# A helical minibinder against an avian MAGE domain protein

Target, a MAGE domain-containing protein from Neognathae: MSQRKRSRGSGLTQGDDEDFSVVPTQSPSQVQRNLESRSQEEINRKVTELVQFLLVKDQKKIPIKRVDILKKVIREYKDVYSEIVNRAGRILQQVFGLQMVEIDTKHHIYILTSTLPRVEGENLKQ

Starting binder, 88 residues: MSLLLRILRKLLSKLEKAISFLKMMQKQAKRRFERYASRNGKEFTKEQRDEYEDFMDKFRKKLKKLEKEAKKVEDSLDDLDLDDFFKK

Computed backbone of the complex, before any changes:
């Protein structure tokens, strides 16, 4: 076989966390398939860990990097990253009134913001 | 001081720091939930309360496990301190 160029570490490695810009656009069916191959208990544990991680960063006022989410929380569950983040975002919103906002789309940096009080809660749901 | 005693003391210190950190996180999560409930002005749905309780239960279970492990290390240190105190 002729020699390949551009192969960086062959095989499993692609070299790569930042280069692949981590949020691979996965089809809905690929994400569903990945979810089915994973224990729901493990997925729920990762969701809980992510919420905990995000609350800590927010308390310390440290911006949250996607690479740190992947490296410190998601780790081997990258194939279901978007689902874990979506579920964590729902808990943040519904339980804590927080929204995860991307403040740097180039480097994928996030903060948590308080959702505004609902106008409905105080004014016009008549 | 024996090497084992030093290792166990370091392990206990790490467990105590982890316990303290989780207690702080538990308190912060509770404060955020209460602040949101107070400011939102609406009744929480059953799903919202269930999610909060499930999330908090995971803190309680993890704390219980760490406290149990810290107790075991503490008991081992007490045994070694008796040996180190001399003979026997």
């Amino acid at each position: 076989m002729s020699q390949r160029k551009r192969s960086r570490g062959s095989g499993l490695t692609q070299g790569d966390d930042e280069d692949f810009s981590v949020v691979p656009t996965q089809s809905p069916s690929q994400v569903q398939r990945n979810l089915e191959s994973r224990s729901q208990e493990e997925i729920n544990r990762k969701v809980t860990e992510l919420v905990q991680f995000l609350l800590v960063k927010d308390q310390k006022k440290i911006p949250i990097k996607r690479v740190d989410i992947l490296k410190k929380v998601i780790r081997e569950y990258k194939d279901v990253y978007s689902e874990i983040v979506n579920r964590a975002g729902r808990i943040l919103q519904q339980v804590f009134g927080l929204q995860m906002v991307e403040i740097d789309t180039k480097h994928h940096i996030y903060i948590l913001t308080s959702t505004l009080p609902r106008v409905e809660g105080e004014n016009l749901k008549q | 001081m024996s090497l084992l005693l030093r290792i166990l003391r370091k392990l206990l210190s790490k467990l105590e720091k982890a316990i303290s950190f989780l207690k702080m996180m538990q308190k912060q999560a509770k404060r955020r939930f209460e602040r949101y409930a107070s400011r939102n002005g609406k009744e929480f749905t059953k799903e919202q309360r269930d999610e909060y309780e499930d999330f908090m239960d995971k803190f309680r279970k993890k704390l219980k496990k760490l406290e149990k492990e810290a107790k075991k290390v503490e008991d081992s240190l007490d045994d070694l301190d008796l040996d180190d105190f001399f003979k026997k």

The site comprised two mainly helical stretches of the target, N44 to Q59 and R90 to L98, together with L116 and E122 in loops. Two binder helices lay against it. All structures and effects described here were computed, and none has been confirmed by experiment.

Each candidate was made by editing the best design so far and was compared with it.

## Helix 1 along the target surface

The first candidate changed M to Q at position 25 and Q to L at position 28. Together, the edits boosted predicted binding. Position 25 kept its contact with the target's Q52 but lost V56, and the binder's F55 drew away from that same Q52. However, where Q28 had reached only the target's Q59, L28 also covered L55 and V56. Burying these nonpolar side chains plausibly helped, although neither edit was tried alone. Both were carried forward.

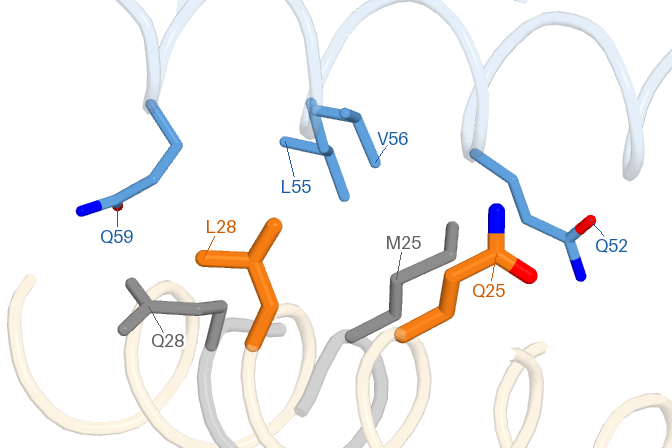
Edits at binder positions 25 and 28 beside the target's Q52, L55, V56 and Q59, with old side chains gray, new ones orange and target residues blue. Throughout, dashed lines are the polar contacts of just the one model drawn; the text follows the consensus of the predictions, so the two can differ.

Following L to F at position 28 and Y to W at position 36, the modelled complex showed greatly impaired binding. F28 only grazed the target, losing leucine's close fit. W36 gained a hydrogen bond to the target's Q94 backbone but gave up tyrosine's packing on V95 and F96. New hydrogen bonds from the binder's R32 to the target backbone apparently did not compensate.

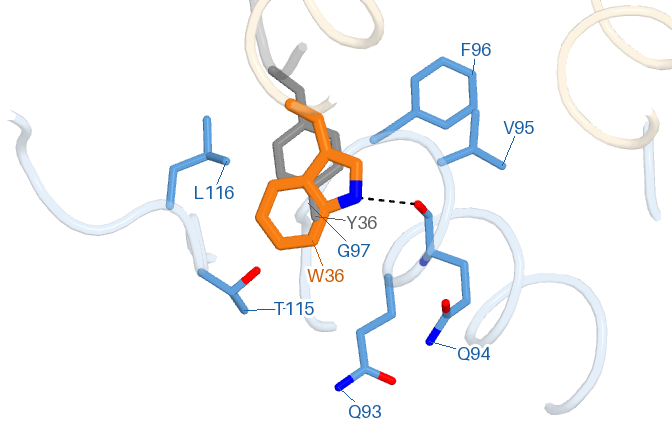
Y to W at position 36, near the target's Q94 to G97 and L116.

After Y to M at position 36, predicted binding deteriorated. Methionine retained the target's V95, F96 and L116 but lost G97, even as the binder's R39 gained a salt bridge to the target's E122. A flat ring may cover the exposed backbone of a glycine better than a flexible chain does.

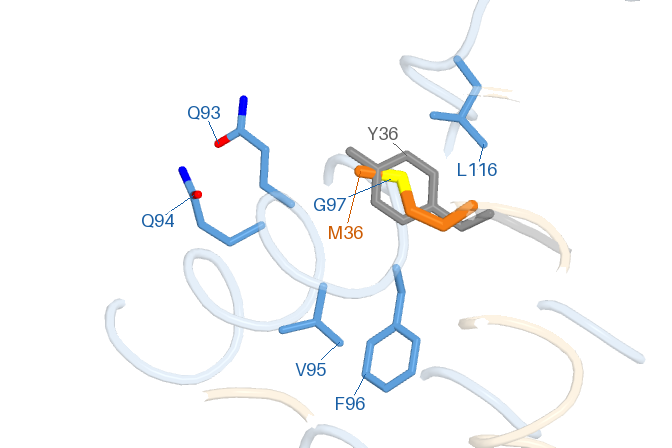
Y to M at position 36, with the target's V95, F96, G97 and L116.

## Helix 2 and its neighbors on helix 1

Changing Q to L at position 48 and F to M at position 55 sharply reduced predicted binding, and no reliable pose emerged. Q48 had hydrogen-bonded to the target's Q94 backbone, which a leucine side chain cannot do. F55 had rested against the target's T48, V51 and F96. Either loss could have been responsible.

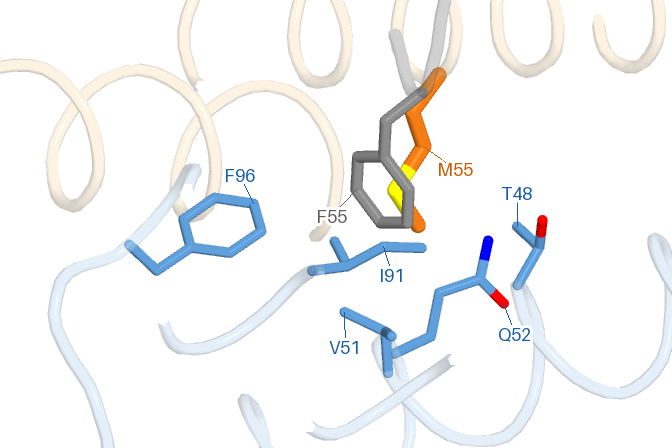
F to M at position 55, overlaid on the earlier pose near the target's T48, V51 and F96.

With F to S at position 59, the complex showed much weaker predicted binding and an uncertain arrangement. F59 had packed only against the target's Q52, which hardly explained so large an effect. The ring may also have supported the binder's own helices.

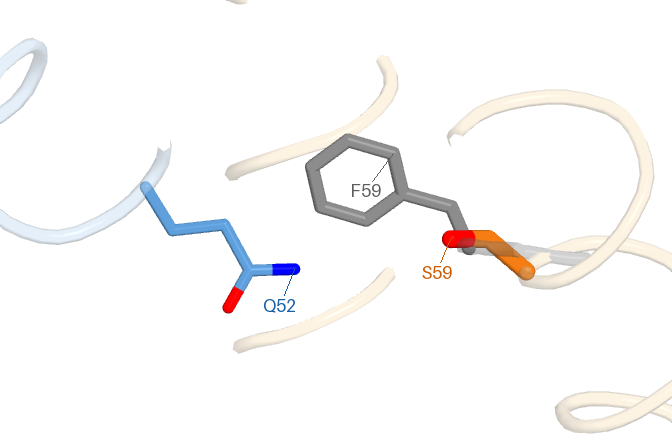
F to S at position 59, overlaid on the earlier pose beside the target's Q52.

Expected binding fell steeply after R to H at position 31 and F to Y at position 55, leaving the binder without a dependable placement. R31 had made no lasting target contact. Suspicion therefore fell on the hydroxyl added at 55, in largely nonpolar surroundings, although the pairing left this unproven.

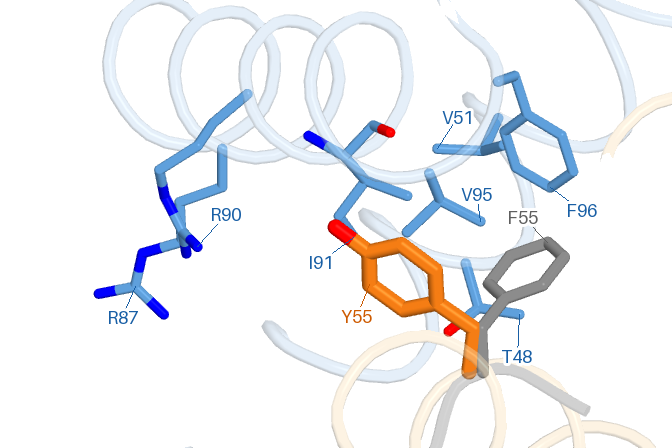
F to Y at position 55, overlaid on the earlier pose among the target's T48, V51, I91 and F96.

Changing F to V at position 33 greatly reduced predicted binding, and the pose became unreliable. F33 had lain against the target's V95 and F96. Valine was probably too short to reach them, and its branched side chain is also less favorable in a helix.

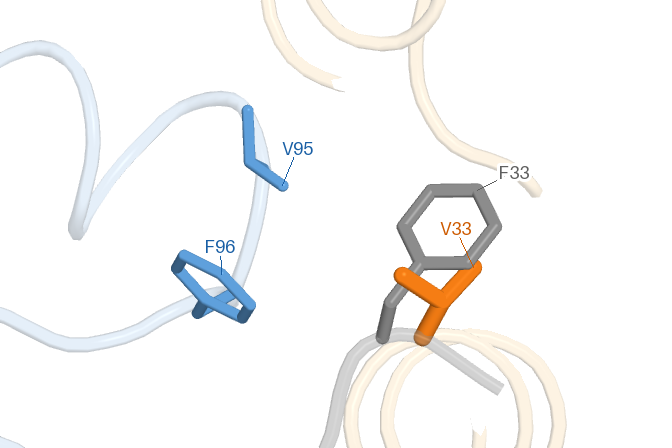
F to V at position 33, overlaid on the earlier pose with the target's V95 and F96.

## The rim of the interface

Following Y to W at position 36, this time alone, the complex showed impaired predicted binding. Tryptophan kept all of tyrosine's packing partners and added a hydrogen bond to the target's Q94 backbone, while the binder's E51 lost its salt bridge to the target's R90. The larger ring may have strained the fit. The milder decline than in the earlier pairing suggested that F28 had carried its own cost.

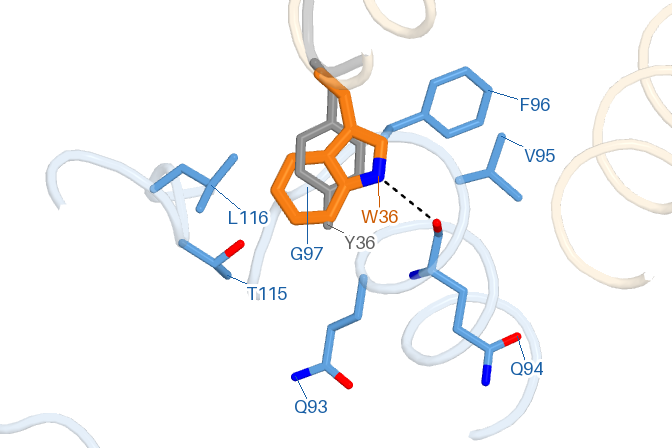
Y to W at position 36, against the target's Q94 to G97 and L116.

When Y to W at position 36 was combined with E to K at position 51, predicted binding deteriorated severely, and no trustworthy pose remained. Since W36 alone had done less harm, lysine appeared to add to the damage. It replaced the acidic partner of the target's R90 with a positive charge, probably causing repulsion.

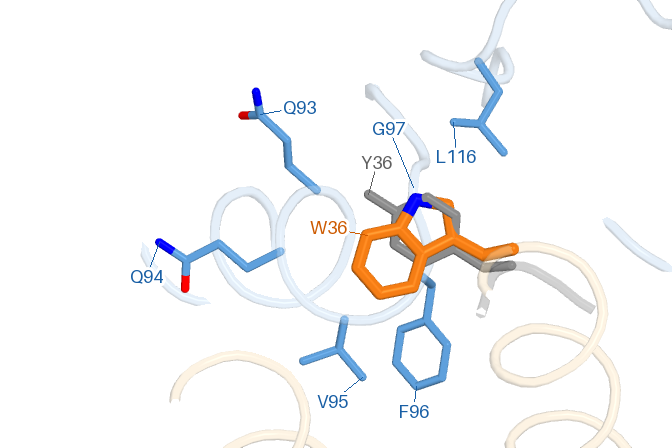
Y to W at position 36, shown with the target's V95, F96, G97 and L116.

Changing Q to H at position 25 reduced modelled binding. Histidine packed on the target's V56 instead of Q52. Because the binder's L28 already covered V56, the exchange may have given up a useful contact for a redundant one.

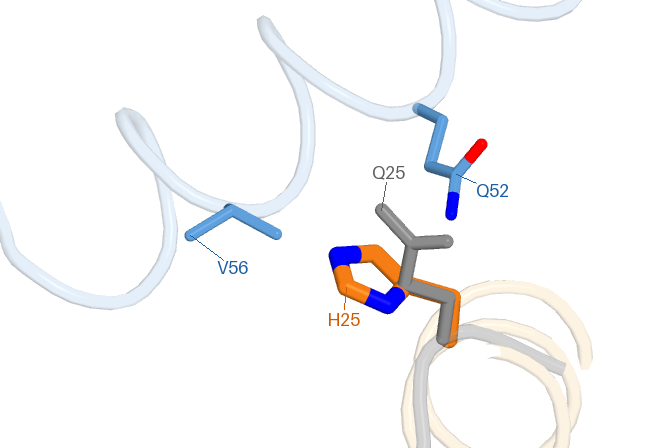
Q to H at position 25, beside the target's Q52 and V56.

After Q to N at position 48 and E to A at position 51, the complex showed essentially unchanged predicted binding. The shorter amide preserved the hydrogen bond to the target's Q94 backbone, and A51 packed on Q94. The salt bridge to the target's R90 disappeared, as did packing by the binder's R32 and R39 on the target's L98 and L116, respectively. That bridge thus seemed dispensable here. With no gain, the edits were not kept.

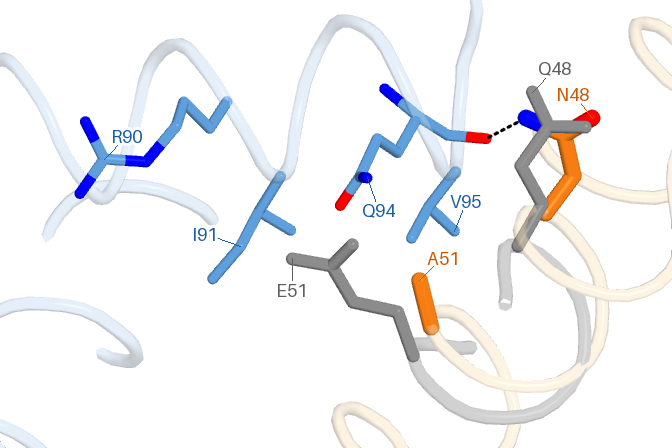
Q to N at position 48 and E to A at position 51, near the target's R90, Q94 and V95.

Predicted binding deteriorated greatly after Y to H at position 52, and the binder could not be placed with confidence. Y52 had packed on the target's V95. A smaller, more polar ring was presumably a poor cover for valine's methyl groups.

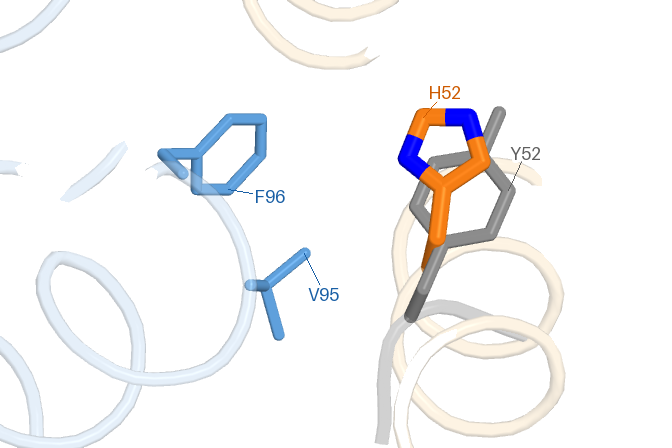
Y to H at position 52, with the target's V95 and F96.

Changing L to N at position 22 and E to Y at position 51 cut predicted binding sharply. Position 22 lost a faint contact with the target's Q52. Y51 still packed on the target's V95 but could form no salt bridge, and the binder's Y52 gained contact with the target's F96. These small shifts did not explain the size of the decline.

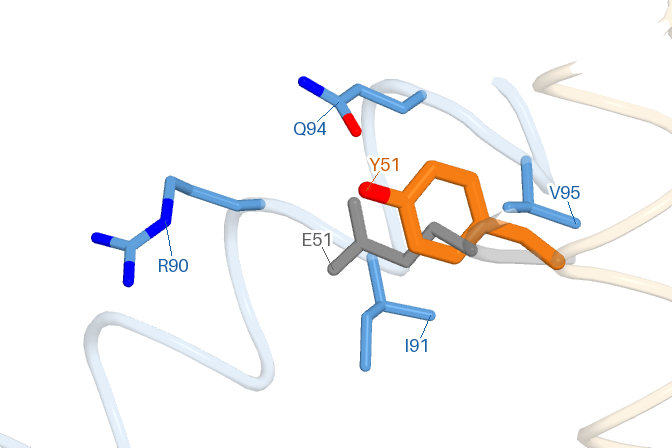
E to Y at position 51, near the target's R90, I91, Q94 and V95.

## Contacts with the target's backbone

Following F to Y at position 44, in the loop between the binder helices, the modelled complex showed impaired binding. F44 had only brushed the target's Q94 and V95, whereas Y44 hydrogen-bonded to the V95 backbone. The pose shifted, and despite new contacts from the binder's F21 and R32, its F33 lost the target's V95. The added bond may have come at the expense of better packing.

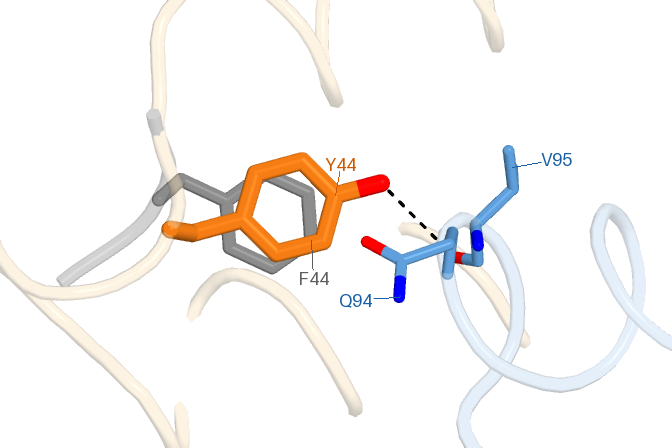
F to Y at position 44, beside the target's Q94 and V95.

Expected binding dropped steeply after Y to I at position 36, with no dependable pose. Short, branched isoleucine probably could not span the target's V95, F96, G97 and L116 as tyrosine had. With the methionine and tryptophan results, this suggested that shape mattered more here than hydrophobicity alone.

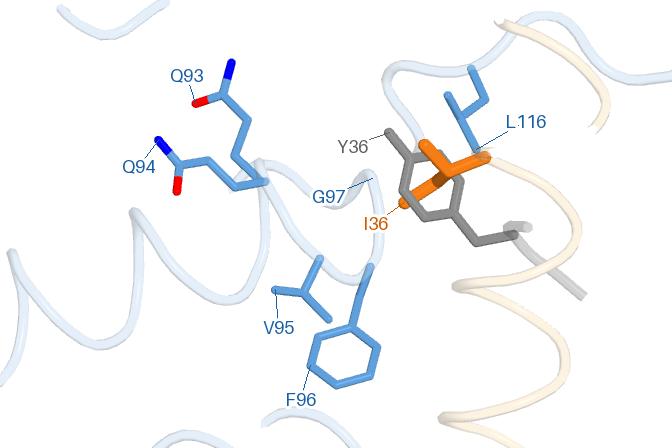
Y to I at position 36, near the target's V95, F96, G97 and L116.

Changing Q to E at position 48 and E to Q at position 51 reduced predicted binding. E48 made no stable target contact, and Q51 barely reached the target's Q94 and V95. The binder's R39 gained a salt bridge to the target's E122. Because the earlier N48 and A51 pair had been tolerated, the likelier cause was the lost backbone bond at 48, where glutamate lacks an amide's hydrogen bond donor.

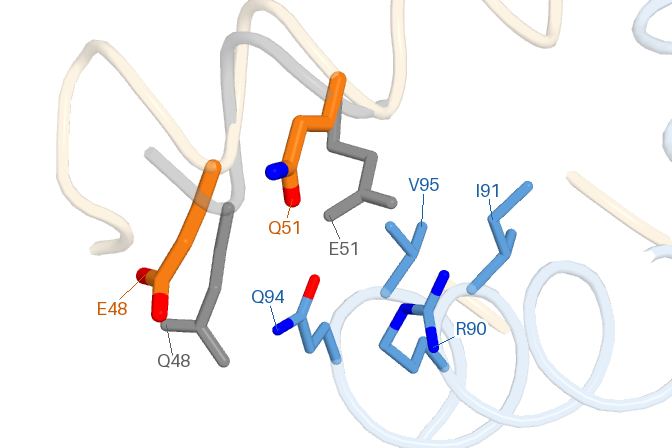
Q to E at position 48 and E to Q at position 51, with the target's R90, Q94 and V95.

Following R to Y at position 32, the complex showed greatly improved predicted binding. R32 had formed a salt bridge with the target's D58 and packed on F96 and L98. Y32 kept that packing, extended it to L55 and D58, and hydrogen-bonded to both D58 and the Q59 backbone. A rigid ring with a polar tip seemed well matched to this nonpolar patch and its polar edge. Elsewhere, the binder's R39 left the target's L116 to pair with E122, and the binder's E51 lost its salt bridge. The edit was carried forward.

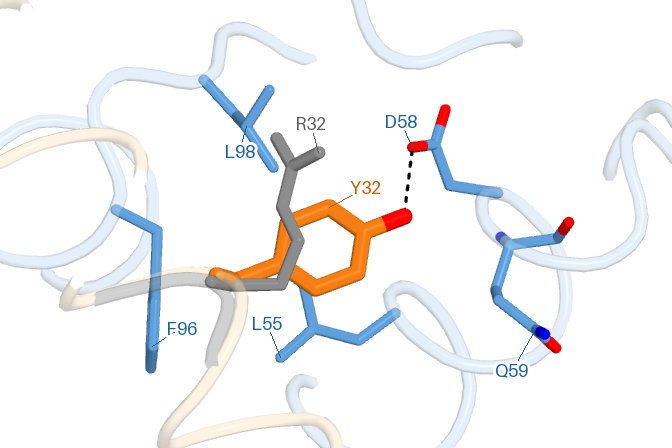
R to Y at position 32, among the target's L55, D58, Q59, F96 and L98.

After Q to N at position 48 and Y to F at position 52, predicted binding deteriorated. Both residues kept their contacts, with the target's Q94 backbone and V95 respectively. The binder's E51 lost the target's V95, while its R39 and F55 gained packing. The contacts offered no clear explanation, and neither edit could be singled out.

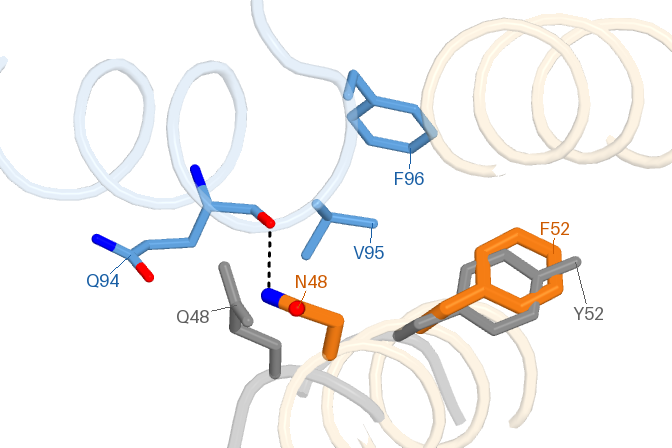
Q to N at position 48 and Y to F at position 52, near the target's Q94, V95 and F96.

## The whole interface

The best design overall carried M to Q at position 25, Q to L at position 28 and R to Y at position 32. Its interface was modelled with confidence, and its predicted binding far exceeded that of the starting binder.

Final sequence: MSLLLRILRKLLSKLEKAISFLKMQQKLAKRYFERYASRNGKEFTKEQRDEYEDFMDKFRKKLKKLEKEAKKVEDSLDDLDLDDFFKK

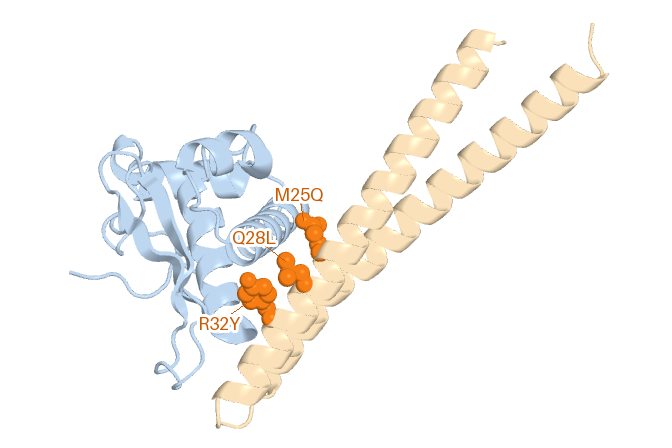
The final complex, with the target pale blue, the binder pale orange and side chains that differ from the start as orange spheres.

The predictions favored close coverage of the target's nonpolar surface around L55, V56, V95 and F96. On binder helix 1, that meant leucine at 28, phenylalanine at 33, tyrosine at 36 and especially tyrosine at 32, which joined packing to hydrogen bonds. Glutamine was preferred to histidine at 25. On helix 2, they favored an amide at 48 for the target's Q94 backbone, tyrosine at 52 and phenylalanine at 55 and 59, though the evidence at 48 and 55 came from paired edits.

They disfavored shrinking these aromatic residues, enlarging the ring at 36, adding a hydroxyl at 44 and placing lysine at 51 near the target's R90. Extra hydrogen bonds and salt bridges were no assurance of a gain, and the predicted improvements came with broader packing on the target's nonpolar side chains.